# Mutating a helical minibinder against TusC

The starting design is a 93-residue minibinder that lays its second and third helices against TusC, a sulfurtransferase complex subunit from Gammaproteobacteria. All structures and binding changes here come from a computer model assessing predicted interfaces, and none is measured.

Target sequence: MATIAVILTNPPYGNTNASEGVEFALASTNYGHECSVFFVGTGVLQLMANQQPATQKHHAKQLKVMPFYDIEDCYACAASLLKHNISVDTVPIDIHPLTPDELRATLATFDHTVTF

Starting design: SLEARFRRIAEGLYAEMRAAMEELVRRGEGDDNNVMDVLDEFIDRLKEILKAFRAANGVTSPEGKHRLRLVARPILQQMERLADETIAAHRAQ

Binder residues L46, K47, L50, A72 and L76 gather around the target's F68. To one side, the binder's D37, D40, D44 and E80 form salt bridges with the target's K57, K61 and K64. To the other, the binder's R54, R69 and R73 pair with the target's acidic D70 and E72. Each mutant is built from the best design so far, called the working design, and compared with it.

## R73→E

R73→E is expected to hurt binding severely. From helix 3, the arginine hydrogen-bonds to the backbone of target F68, packs against Y69 and forms a salt bridge with D70. Glutamate cannot donate that hydrogen bond and would bring a negative charge toward D70. These are plausible causes, although the model cannot place the mutant reliably.

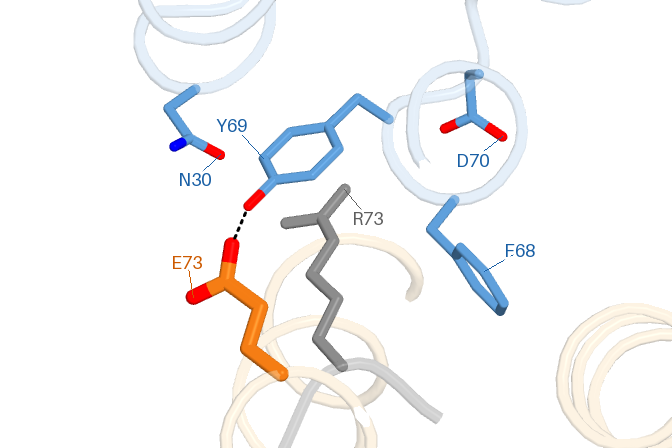
R73→E beside target N30, F68, Y69 and D70, with the old side chain in gray, the new one in orange and target residues in blue. These views use one predicted model apiece and draw its polar contacts as dashes; the text counts only contacts that most of the models share.

## L76→W

A large loss of binding is predicted for L76→W. This helix 3 leucine rests against target V65 and F68. Tryptophan is also hydrophobic, but its rigid double ring may not fit the same space. No dependable arrangement of the complex emerges.

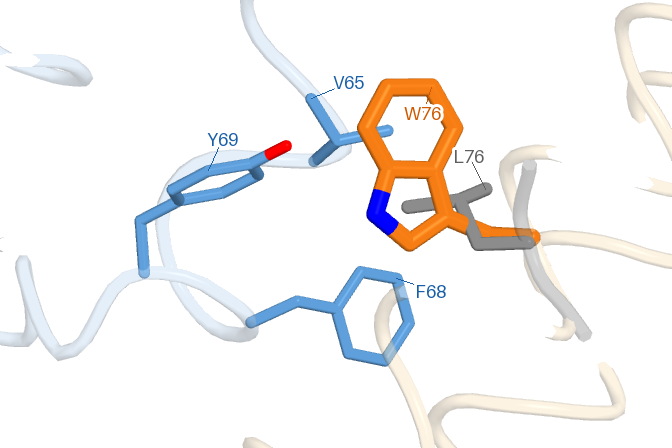
L76→W with target V65, F68 and Y69.

## R5→E

R5→E is expected to make no real difference. The position lies on helix 1, and neither side chain keeps contact with the target, which probably explains why reversing the charge is tolerated. The starting design remains the working design.

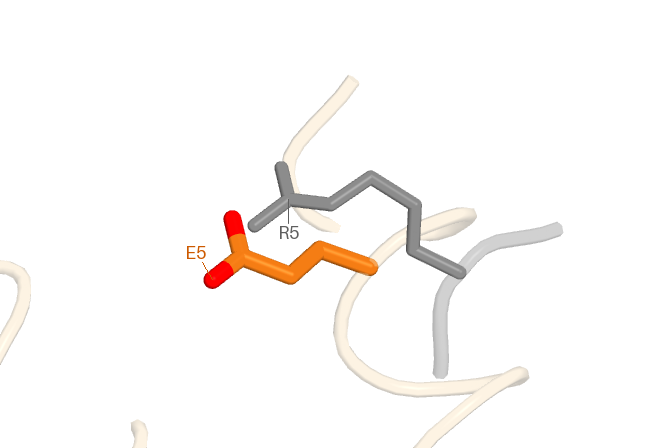
R5→E, with no target residue near enough to draw.

## K47→L

With K47→L, predicted binding stays about level. The helix 2 lysine packs against target F68, and leucine keeps that contact while also reaching P67. Lysine's hydrocarbon stem may already supply the packing that matters here. The mutation is not kept.

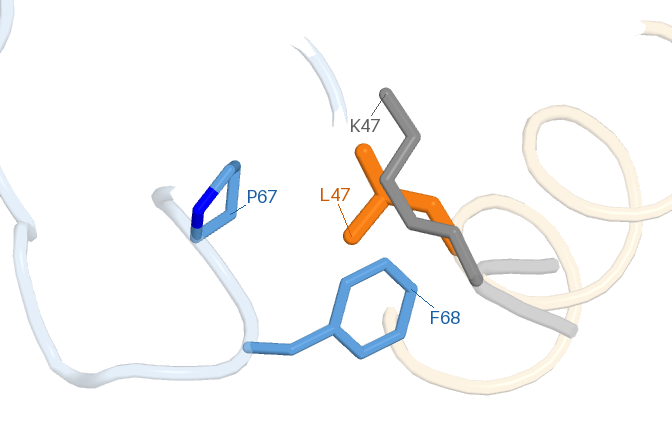
K47→L next to target P67 and F68.

## L50→Y

L50→Y is expected to hurt badly. The leucine, on helix 2, packs against target F68, whereas tyrosine loses that contact and only grazes E72. The longer aromatic side chain apparently cannot take leucine's place against the ring.

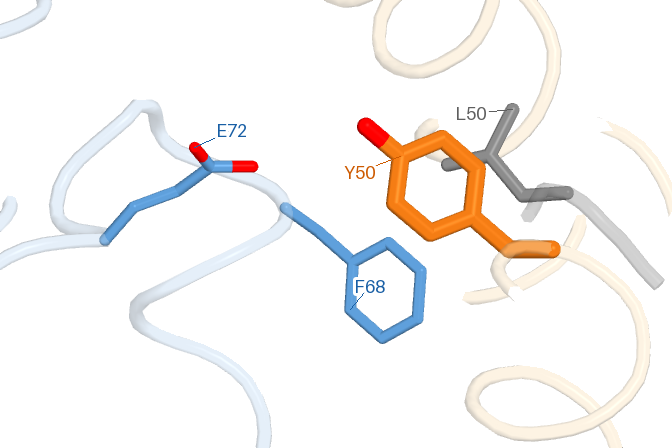
L50→Y with target F68 and E72.

## L76→M

The model expects L76→M to hurt greatly as well. Leucine's packing on target V65 and F68 gives way to a complex whose geometry is uncertain. Methionine is flexible and close to leucine in volume, so bulk alone cannot account for the results at this position. Leucine's branched shape may matter.

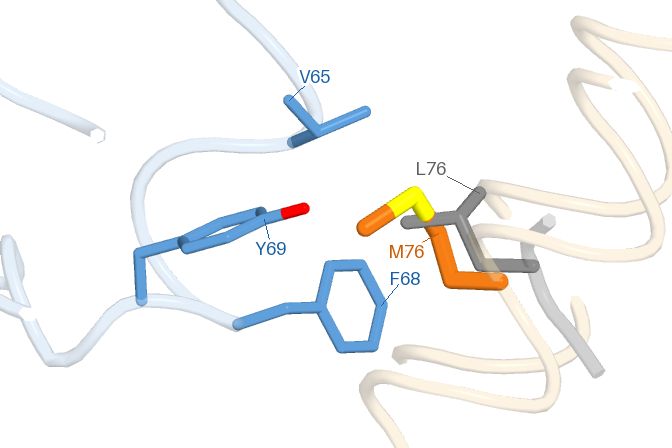
L76→M beside target V65, F68 and Y69.

## K47→E

K47→E leaves predicted binding essentially unchanged. Like leucine, glutamate keeps the contact with target F68 and adds P67. Positive, neutral and negative side chains all perform similarly, suggesting that charge matters little at this position. The working design keeps its lysine.

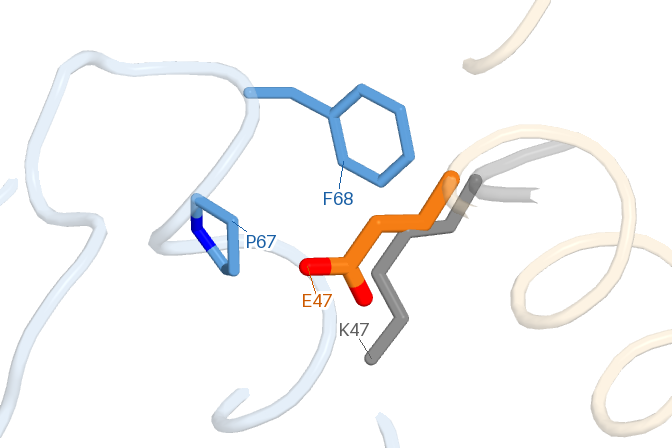
K47→E next to target P67 and F68.

## L76→F

L76→F is expected to do major harm. Phenylalanine might seem a natural partner for the target's V65 and F68, but again the model finds no trustworthy placement. Taken with tryptophan and methionine, this suggests that hydrophobicity is not enough and the site needs a close match in shape.

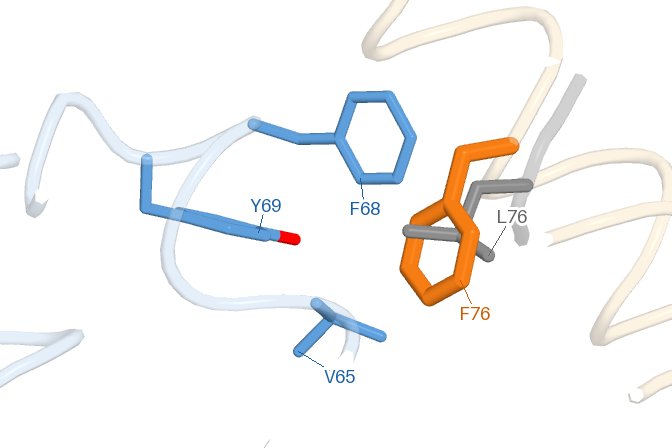
L76→F with target V65, F68 and Y69.

## K51→E

K51→E is expected to help. The helix 2 lysine has no lasting target contact, while the glutamate sits near target D94, a like charge. Elsewhere, binder K47 gains packing on target P67, and binder R54 loses its salt bridge to target E72.

These contacts do not explain the gain, especially since reaching P67 brought no benefit in the K47 mutants. This mutant becomes the working design.

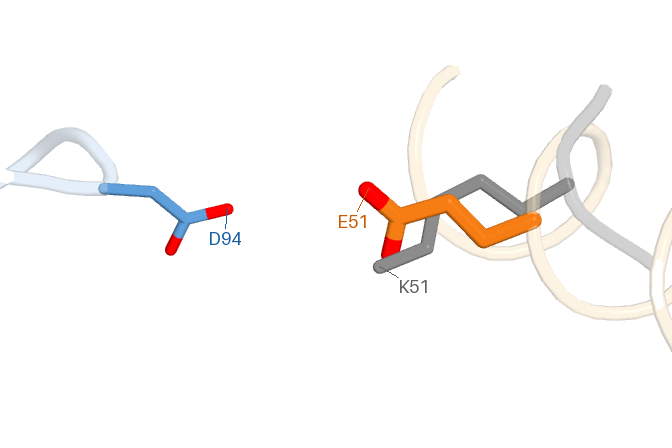
K51→E near target D94.

## N33→R

N33→R is expected to hurt. In the working design, this helix 2 asparagine has a backbone hydrogen bond with target K57, but arginine holds no stable contact. Losing that bond may contribute, as may adding positive charge near a lysine-rich stretch of the target. N33 stays.

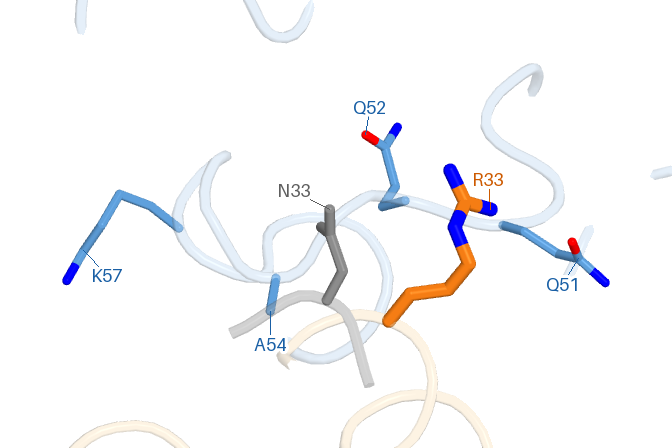
N33→R with target Q51, Q52, A54 and K57.

## R73→Y

Predicted binding falls sharply with R73→Y, and the mutant's position on the target is unresolved. Tyrosine could in principle pack against target Y69, but it cannot reproduce arginine's salt bridge to D70. Since glutamate also fares badly, the site probably depends on a long, positive side chain that can also donate a hydrogen bond to the F68 backbone.

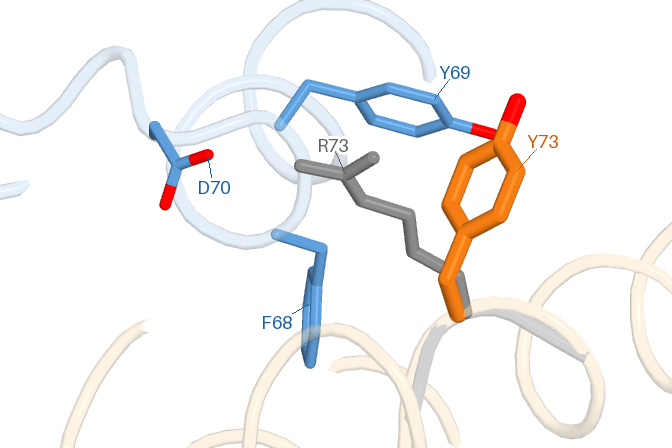
R73→Y, laid onto the earlier design's pose, with target F68, Y69 and D70.

## L46→R

L46→R is expected to hurt substantially. This helix 2 leucine is part of the hydrophobic cluster around target F68. Burying a charge there would be costly and could disturb the binder's own packing. That remains an inference, because the model settles on no convincing complex.

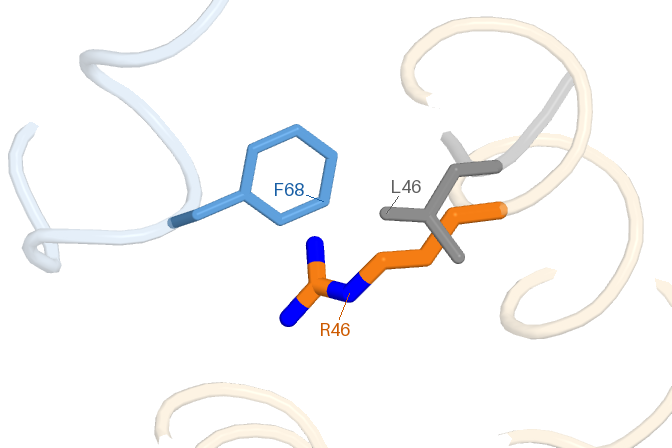
L46→R beside target F68.

## R69→M

For R69→M, the prediction is much weaker binding. The helix 3 arginine hydrogen-bonds to the backbone of target P67, packs against F68, D70 and E72, and forms salt bridges with both acids. Methionine only brushes these residues. Binder K47 also loses its contact with target P67, and binder E51 is no longer close to target D94.

Methionine keeps much of arginine's length but lacks its charged, hydrogen-bonding tip, which likely anchors this part of the interface.

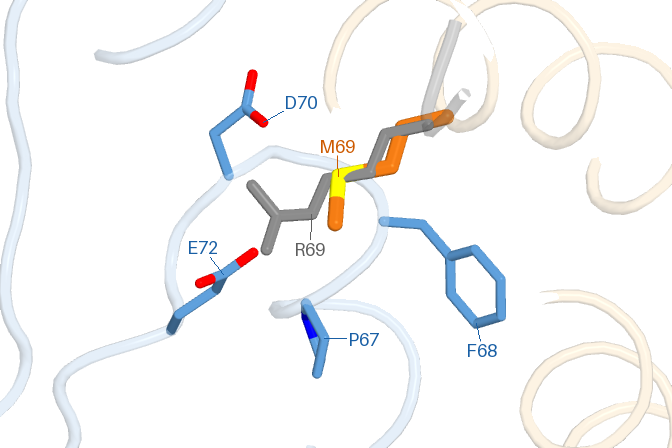
R69→M with target P67, F68, D70 and E72.

## D32→E

The model expects D32→E to help. On helix 2, aspartate makes only glancing contact with target A54. Glutamate packs against A54 and hydrogen-bonds to H58. The charge is unchanged, so the benefit probably comes from the reach of an extra methylene group. E32 joins E51 in the working design.

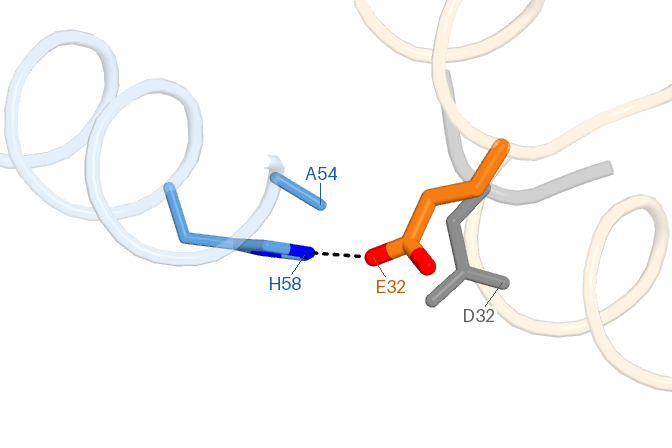
D32→E next to target A54 and H58.

## D40→L

D40→L is expected to help too. The helix 2 aspartate packs against target K64 and forms a salt bridge with it. Leucine gives up that bridge but packs across K57, A60, K61 and K64. Binder N33 also gains a hydrogen bond to K57, while binder I43 and E80 gain packing on K64 and K61, respectively.

Lysines have long nonpolar stems, and covering them appears to be worth more here than an exposed ion pair. Binder D44 is still available to pair with the K64 charge. L40 is carried forward.

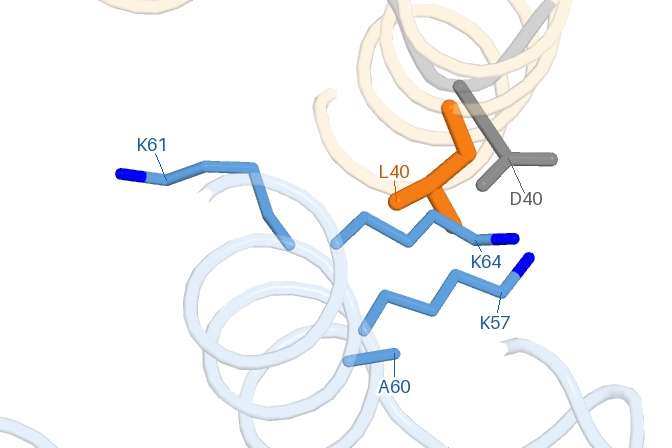
D40→L with target K57, A60, K61 and K64.

## H66→W

H66→W is expected to be roughly neutral. The helix 3 histidine hydrogen-bonds to target D70, which tryptophan only skims, and binder R69 loses its hydrogen bond to the backbone of target P67. Both bonds seem dispensable in this setting, perhaps because the arginine salt bridges remain. The mutation is not adopted.

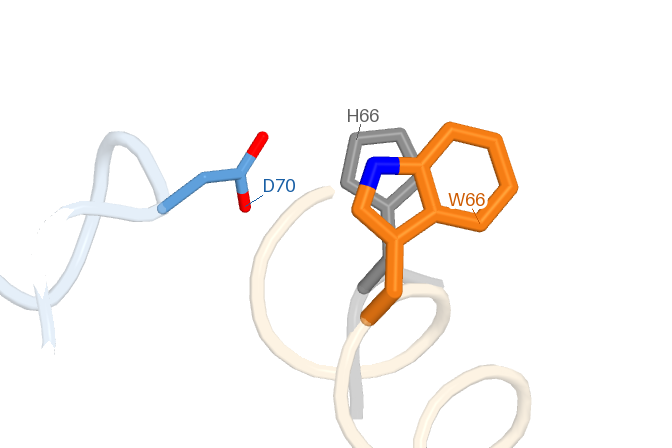
H66→W beside target D70.

## The final design

The best design carries D32→E/D40→L/K51→E. It is predicted to bind far better than the starting design, and its interface is modelled with confidence.

Final sequence: SLEARFRRIAEGLYAEMRAAMEELVRRGEGDENNVMDVLLEFIDRLKEILEAFRAANGVTSPEGKHRLRLVARPILQQMERLADETIAAHRAQ

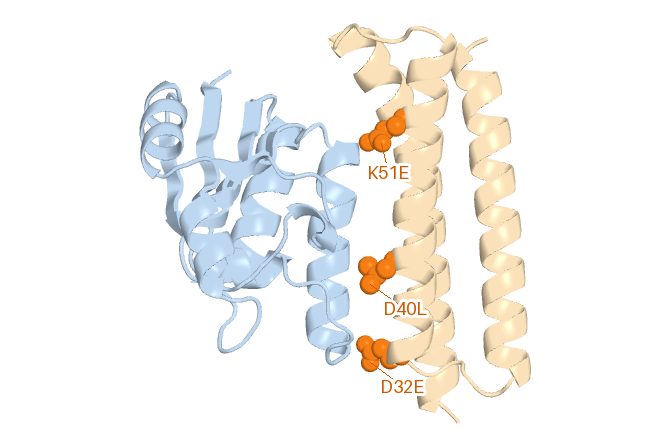
The final complex, with the target in pale blue, the binder in pale orange and side chains that differ from the start as orange spheres.

## What TusC wants from a binder

Around target F68, the predictions favor leucines at binder positions 46, 50 and 76. They disfavor a positive charge at 46, tyrosine at 50, and aromatic rings or even methionine at 76. Next to this cluster, they favor arginines at 69 and 73, which pair with the acidic D70 and E72 loop while bonding to the target backbone. Replacing either is best avoided.

Along the target's lysine-rich helix, the predictions favor leucine at binder position 40 to cover the lysine stems, with acids at 37, 44 and 80 meeting the charged tips, though those acids are not tested by mutation. They also favor glutamate at 32 to reach target H58, and asparagine over arginine at 33. Glutamate is preferred at 51 for reasons the contacts leave open, while positions 5, 47 and 66 tolerate the substitutions tried.